A nanobody against an MmcQ/YjbR family protein

The target was the MmcQ/YjbR family DNA-binding protein from Agromyces seonyuensis: MTMSAAEQFDLLADLLRADPDLDVDRRDSSLVVGERAFAHLDGTALVVLLPESRAVDLIDRDIAKPAAGDAPDGAHWVSIDDTSDWNELANEAHTFARGRLPGRES

The starting nanobody, numbered sequentially along its chain, was: QVQLVESGGGLVQAGGSLRLSCVVSGSISSFYFMGWYRQAPGKQRELVAAIDSGGSTFYVDSVKGRFTISKDNAKKTVYLQMNSLKPEDTADYFCNLKLGRNYRDQVWGQGTQVTVSS

Predicted starting complex, target first:
């Protein structure tokens, strides 16, 4: 079964919000933690906020492309077309926005 | 078949400006993604700025606010306007063209040297 990008984003948002330790809220097509937006759907692509070194790595490997938007120093929005990458990268962006190291931080 | 020719490098004082150009020649295909990379002596080549076919841009923090990437589709040219240059911007600057999302073919130019003296 092939899901649309919107359906994939809905599923991603539902999975993240189902875990109360993650403190994820959804505002239209955006996902936030503590008022910090970390992901949103733009057309058929997931746009995520990541540290610069990670954003550069993903762009170099053709996994991501540039995305519009204001970002804090040291952070960049990048666009992810391949929905198979969405779950991992959304979780990375959530961790980064939360300001904790990876692991059982939620 | 596709070639990239950079120009615009040179020697400039700190605080000065340079504009790099990257002209795409050969068989015309859609740009997927173009970037400027730089390599200082003894360092690995690093991404500086990028622009996709739709005009979305990316800048590393060290150049954000000072460098501007742009493209002219009619001239098949990508530019890097570099303002407020610092000695740490000294490097060989390379244009890179990525031809497709599902393919790792890239085209690199031969580079243009930028030297920023204090």
């Amino acid at each position: 079964m092939t899901m649309s990008a919107a359906e994939q984003f809905d599923l991603l948002a539902d999975l993240l919000r189902a875990d109360p330790d993650l403190d994820v809220d959804r505002r239209d097509s955006s996902l936030v933690v503590g008022e910090r937006a970390f992901a949103h759907l733009d057309g058929t692509a997931l746009v995520v906020l990541l540290p610069e070194s990670r954003a550069v790595d993903l762009i170099d490997r053709d996994i991501a492309k540039p995305a519009a938007g204001d970002a804090p120093d040291g952070a960049h929005w990048v666009s992810i077309d391949d929905t198979s990458d969405w779950n991992e990268l959304a979780n990375e962006a959530h961790t980064f926005a939360r300001g904790r190291l990876p692991g059982r931080e939620s | 078949q596709v070639q990239l020719v950079e120009s615009g490098g040179g020697l400039v004082q700190a605080g000065g400006s340079l504009r790099l150009s990257c002209v795409v020649s050969g068989s015309i295909s859609s740009f997927y993604f173009m970037g400027w990379y730089r390599q200082a002596p003894g360092k690995q080549r690093e991404l500086v700025a990028a622009i996709d076919s739709g005009g979305s841009t990316f800048y590393v923090d060290s150049v954000k606010g000072r460098f501007t990437i742009s493209k002219d589709n009619a001239k098949k040219t990508v530019y890097l306007q570099m303002n407020s240059l610092k000695p740490e911007d000294t490097a060989d600057y390379f244009c890179n063209l990525k031809l497709g999302r599902n393919y790792r073919d890239q085209v690199w130019g031969q580079g243009t040297q930028v030297t920023v003296s204090s």

All structures and binding effects described here were computed, not measured.

The first design combined p.Phe33Tyr and p.Phe58Glu, and computed binding went down. In the starting nanobody, CDR1 residue Phe33 lay against target Ile59, while CDR2 residue Phe58 covered target Ala55, Val56, Ile59, Pro66 and His76. The variant could not be placed reliably. A carboxylate probably suited that largely nonpolar patch poorly, though either substitution could have contributed.

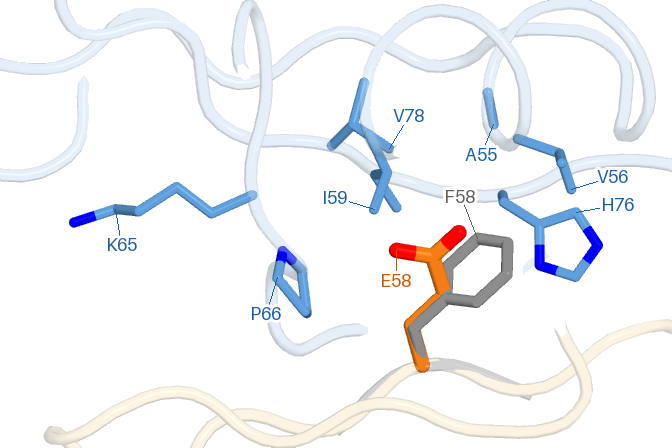
p.Phe58Glu is overlaid on the earlier pose near target Val56, Ile59, Pro66 and His76, with the old side chain gray, the new one orange and target residues blue. Here and below, any dashes link polar atoms that lie close in one sampled model; the text goes by what most predictions agree on, which may be fewer bonds.

With p.Gly100Val in CDR3, computed binding also fell. Gly100 had no lasting contact with the target, and the variant's position was uncertain. The loop may have needed glycine's backbone freedom.

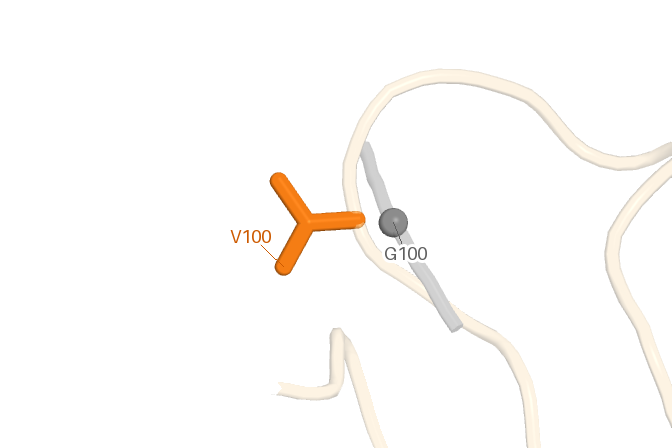
p.Gly100Val is overlaid on the earlier pose, with no target residue close enough to draw.

The CDR2 substitution p.Asp52Tyr lowered computed binding. Asp52 had only grazed target Lys65 and Pro66, and no dependable complex emerged with tyrosine. The ring may have been too bulky, or the negative charge useful near the lysine.

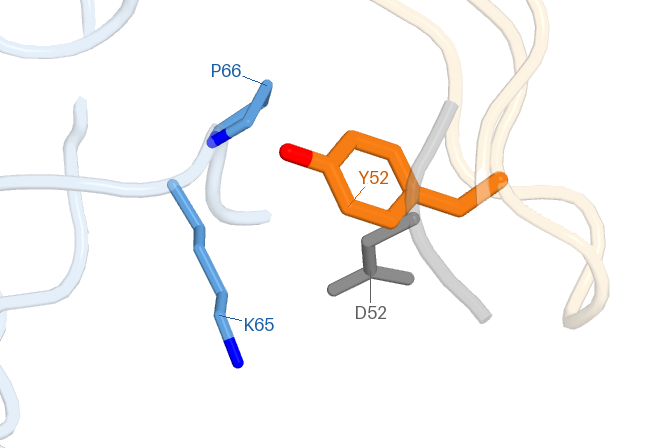
p.Asp52Tyr is shown with target Lys65 and Pro66.

Computed binding dropped with p.Arg104Ala in CDR3. The binding geometry became uncertain, but Arg104 had lacked a steady target partner, so the contacts offered no explanation.

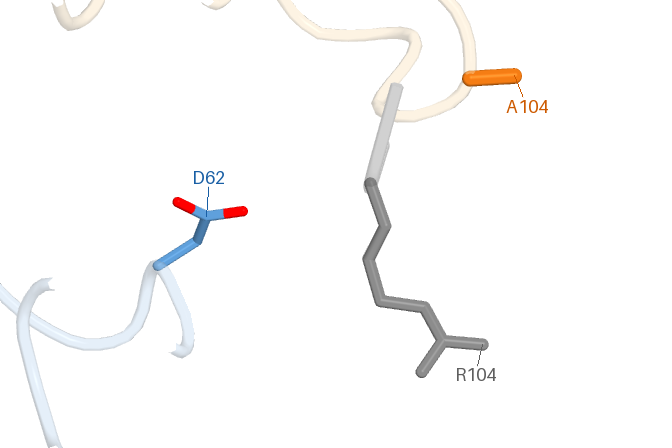
p.Arg104Ala is overlaid on the earlier pose near target Asp62.

Together, p.Tyr32Arg, p.Leu99Glu and p.Tyr103Gly raised computed binding, and this design became the running best. In CDR1, Tyr32 had brushed target Lys65, whereas Arg32 formed salt bridges with target Asp62 and Asp81. These replaced bridges from the binder's Lys98 and Arg101, respectively. In CDR3, position 99 stayed out of steady contact and position 103 still only skimmed target Asp62. Arginine's pairing with the acidic residues was a plausible cause, but was not tested alone.

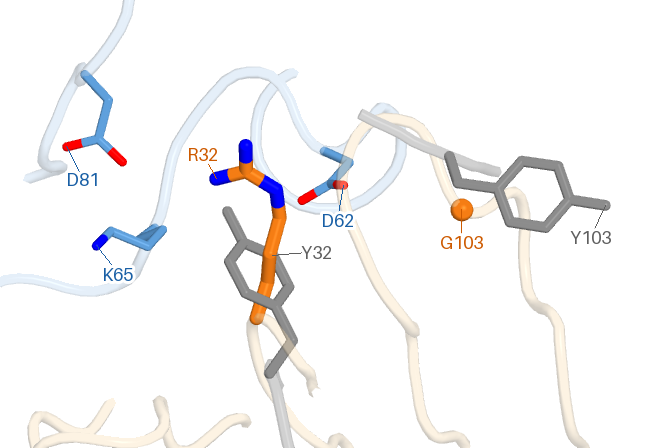
p.Tyr32Arg and p.Tyr103Gly are shown with target Asp62, Lys65 and Asp81.

A design carrying p.Ala50Met, p.Ser56Leu and p.Phe58His in CDR2 sent computed binding sharply down. All three original residues had met target Pro66, Ala50 only faintly, and the variant had no trustworthy placement. Crowding around the proline or a more polar ring at 58 could have been responsible.

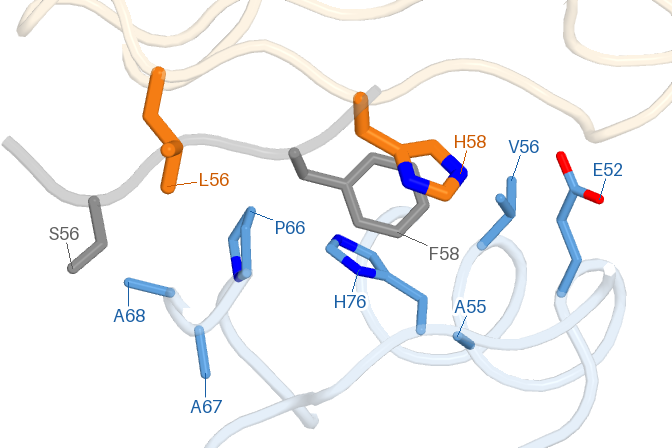
p.Phe58His and p.Ser56Leu are shown with target Ala55, Val56, Pro66, Ala67 and His76.

Computed binding went up with p.Ser53Gly, which was carried forward. Neither residue at this CDR2 position touched the target consistently, although the binder's Arg101 gained packing against target Asp82. The benefit was presumably indirect, perhaps through loop shape.

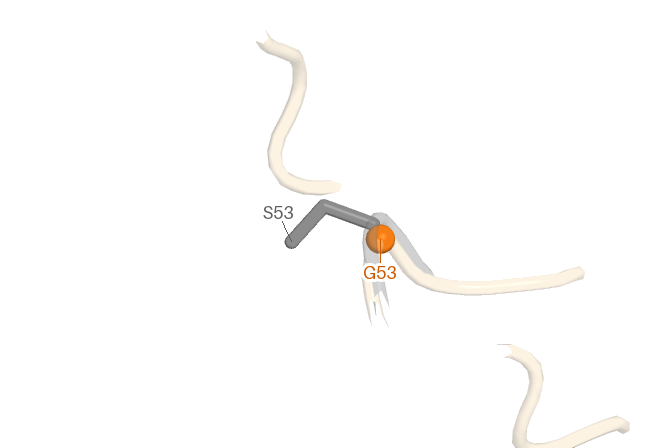
p.Ser53Gly is shown, with no target residue within drawing range.

Combining p.Thr57Ile, p.Phe58Met and p.Arg101Lys reduced computed binding. Met58 kept target Ile59, Pro66 and His76 but lost Ala55 and Val56, suggesting that a flexible chain covered the patch less fully than a ring. Lys101 gave up arginine's salt bridge to target Asp82, and Ile57 remained peripheral. The binder's Asp61 also lost its hydrogen bond to target His76, leaving several possible causes.

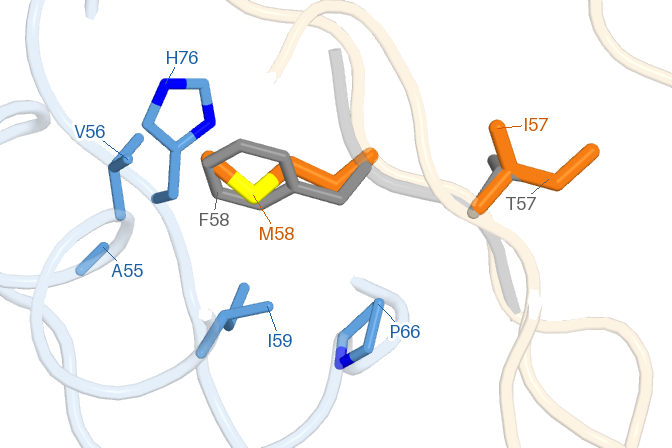
p.Phe58Met and p.Thr57Ile are shown with target Ala55, Val56, Ile59, Pro66 and His76.

After p.Arg32Phe, p.Phe33Thr and p.Asn102Leu, computed binding fell steeply. Arg32 had paired with target Asp62, Phe33 had rested on target Ile59, and CDR3 residue Asn102 had lightly touched target Arg61, Asp62 and Ile63. The new complex was too uncertain to interpret, though phenylalanine could not have preserved the salt bridge.

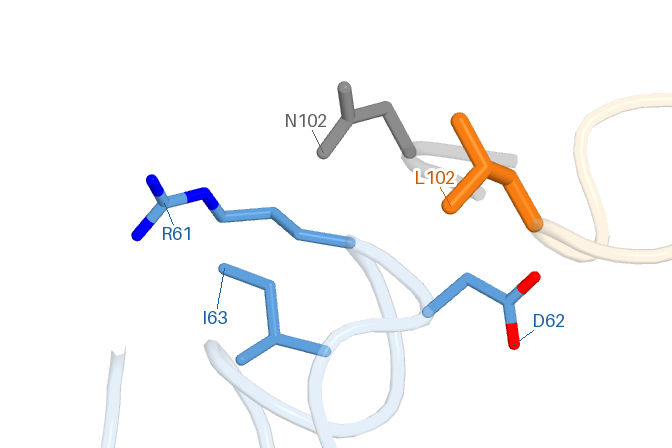
p.Asn102Leu is overlaid on the earlier pose near target Arg61, Asp62 and Ile63.

The pair p.Phe31Val and p.Ser56Ile brought a large rise in computed binding and gave a new running best. Ile56 met target Pro66 and Ala67 as serine had, but offered these nonpolar residues more hydrocarbon surface. Position 31 in CDR1 had no steady contact before or after, yet neighboring Arg32 gained packing on target Asp62, and Phe33 on Asp62 and Lys65. Either substitution could have helped, outweighing lost contacts from the binder's Asp61 to target His76 and Arg101 to target Asp82.

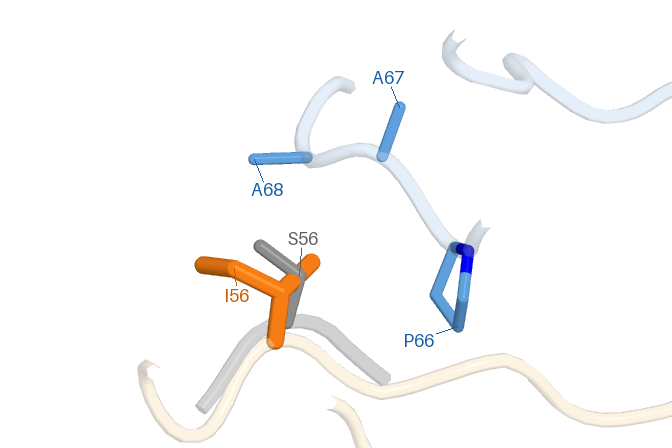
p.Ser56Ile is shown with target Pro66, Ala67 and Ala68.

With p.Phe33Trp and p.Gly103Arg, computed binding went far down. Phe33 had nestled against target Ile59, Asp62, Lys65 and Pro66. Tryptophan kept Ile59 and hydrogen-bonded to Asp62 but lost the other packing. Arg103 leaned on target Ile63 and lacked glycine's backbone hydrogen bond to target Arg61, while the binder's Arg32 lost its bridge to target Asp81. The added bulk may have disturbed both loops.

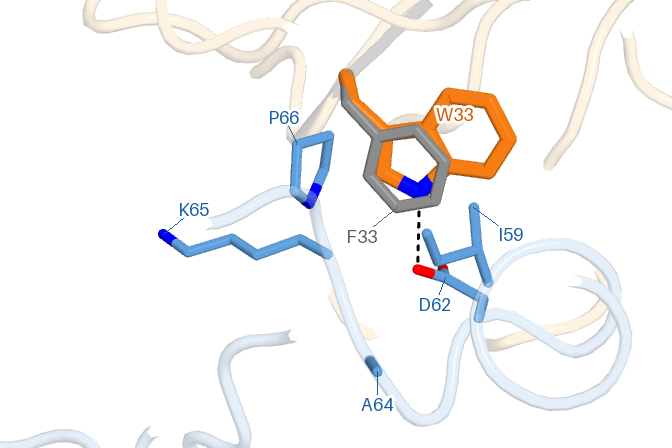
p.Phe33Trp is shown with target Ile59, Asp62, Lys65 and Pro66.

Computed binding declined heavily with p.Phe33Tyr and p.Thr57Val. Tyr33 gained hydrogen bonds to target Asp62 and the backbone of target Ile59, but no longer packed on Pro66. Val57 just reached target Pro66, losing threonine's faint contact with Ala67. New hydrogen bonds thus did not guarantee a better prediction.

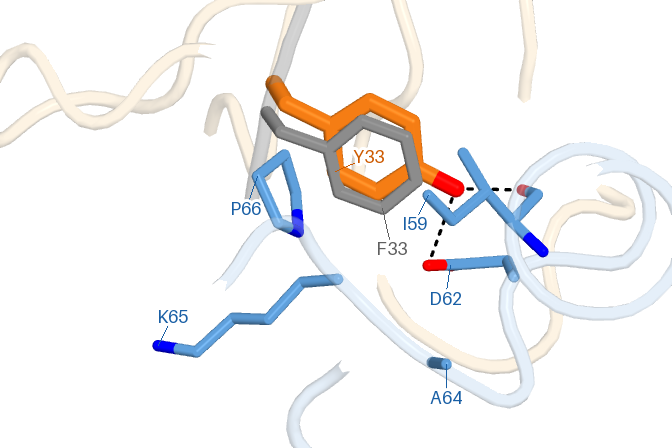
p.Phe33Tyr is shown with target Ile59, Asp62, Lys65 and Pro66.

On its own, p.Phe33Tyr lowered computed binding, though less severely. Tyrosine retained phenylalanine's packing partners and added the hydrogen bond to the target's Ile59 backbone. Its hydroxyl may have cost more in crowding or lost hydration than that bond repaid. The milder drop suggested that p.Thr57Val had added to the preceding loss.

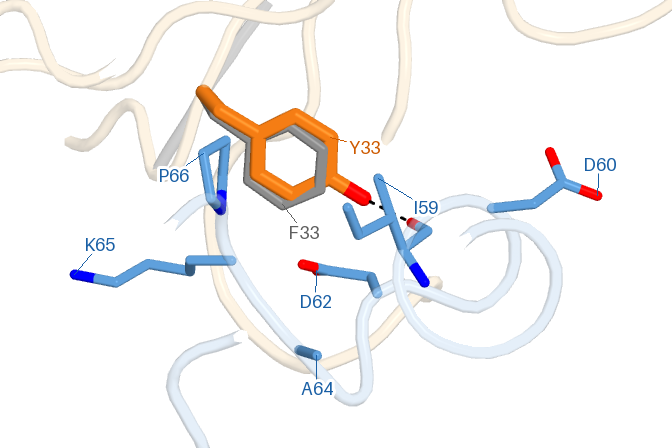
p.Phe33Tyr is shown with target Ile59, Asp60, Asp62, Lys65 and Pro66.

The single substitution p.Phe33Thr increased computed binding and joined the running best. Of phenylalanine's partners, Thr33 kept only target Lys65. Elsewhere, the binder's Gln106 gained a hydrogen bond to the backbone of target Asp60, although its Asp61 approached the like-charged target Asp73. A smaller side chain may have let the nanobody settle more comfortably. The earlier steep fall involving threonine therefore probably reflected its companion substitutions or the different background.

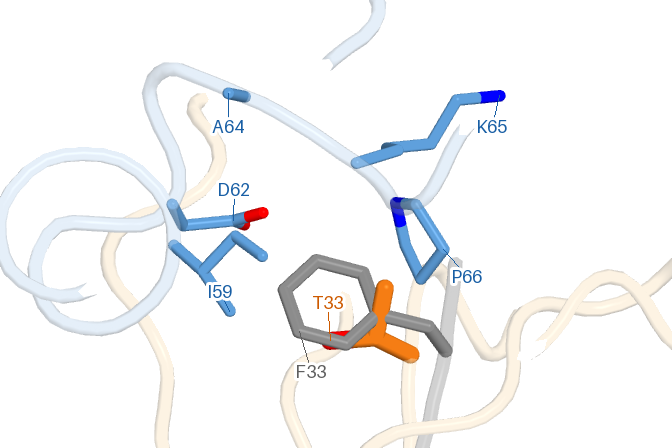
p.Phe33Thr is shown with target Ile59, Asp62, Lys65 and Pro66.

Computed binding held about level with p.Gly103Lys, so glycine stayed. Gly103 had grazed target Arg61 and Asp62, whereas lysine packed on Asp62 but brought its positive charge near Arg61. Attraction and repulsion may have cancelled.

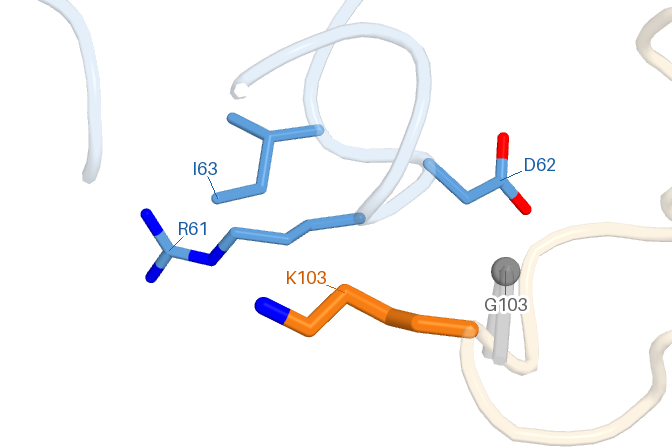
p.Gly103Lys is shown with target Arg61, Asp62 and Ile63.

Introducing p.Ile56Gly and p.Tyr59His took computed binding down. Gly56 only skimmed target Pro66, Ala67 and Ala68, and position 59 in CDR2 remained marginal, near target His76. The binder's Asp52 gained packing on target Lys65, but Arg32 lost its hold on target Asp62 and Tyr37 its packing on target Asp60. Removing isoleucine's nonpolar surface was a likely, though unisolated, cause.

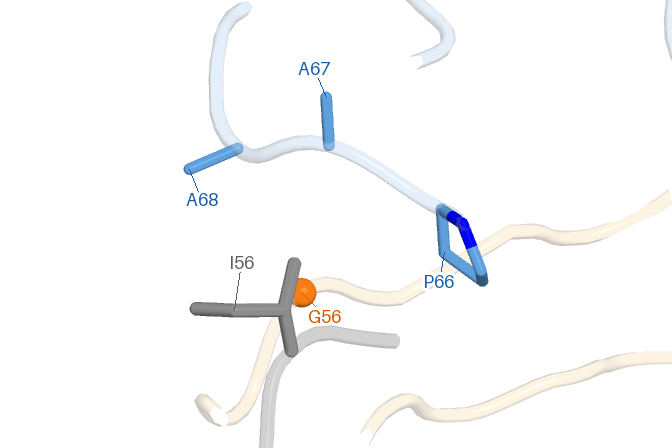
p.Ile56Gly is shown with target Pro66, Ala67 and Ala68.

The substitution p.Thr33Ile left computed binding essentially unchanged and was not kept. Both side chains lay against target Lys65, suggesting that a compact, branched shape mattered more than threonine's hydroxyl.

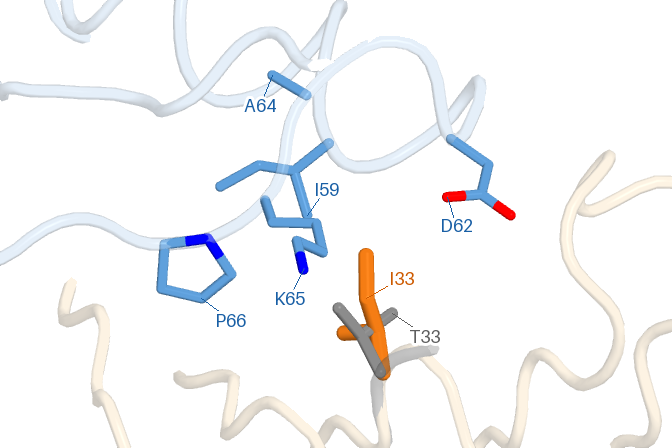
p.Thr33Ile is shown with target Ile59, Asp62, Lys65 and Pro66.

The best design overall carried p.Phe31Val, p.Tyr32Arg, p.Phe33Thr, p.Ser53Gly, p.Ser56Ile, p.Leu99Glu and p.Tyr103Gly. Its computed binding was far above that of the start, and its interface was modelled with confidence.

Its sequence was: QVQLVESGGGLVQAGGSLRLSCVVSGSISSVRTMGWYRQAPGKQRELVAAIDGGGITFYVDSVKGRFTISKDNAKKTVYLQMNSLKPEDTADYFCNLKEGRNGRDQVWGQGTQVTVSS

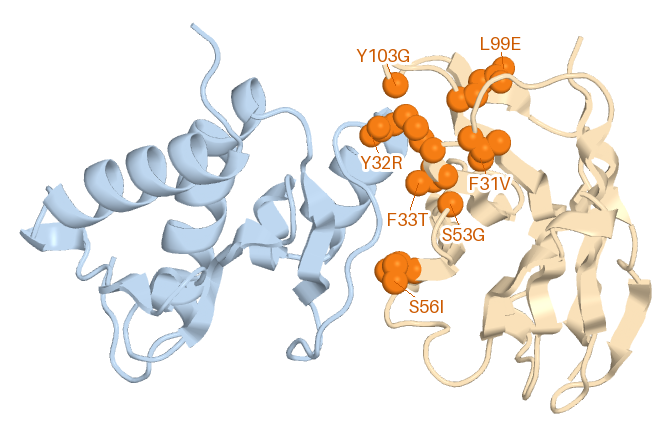
The final complex is shown with the target pale blue, the binder pale orange and the substituted side chains as orange spheres.

The predictions favored nonpolar cover for the target's Ala55, Val56, Ile59, Pro66 and Ala67, supplied by the binder's aromatic Phe58 with framework Leu47 and branched Ile56 alongside. They also favored arginine at binder position 32, reaching target Asp62 and Asp81, and a compact threonine or isoleucine at 33 against target Lys65. Around these, the binder's Tyr37 and Gln106 hydrogen-bonded to target Asp60, Lys98 packed on target Asp60 and Asp62, and Val60 and Asp61 met target Glu52, although none was varied.

The predictions disfavored large aromatics at binder position 33, tyrosine at 52, and replacing Gly100 with valine or Arg104 with alanine. Designs that replaced Phe58 or Arg32, or cut Ile56 back to glycine, also lost computed binding, though always with other substitutions present.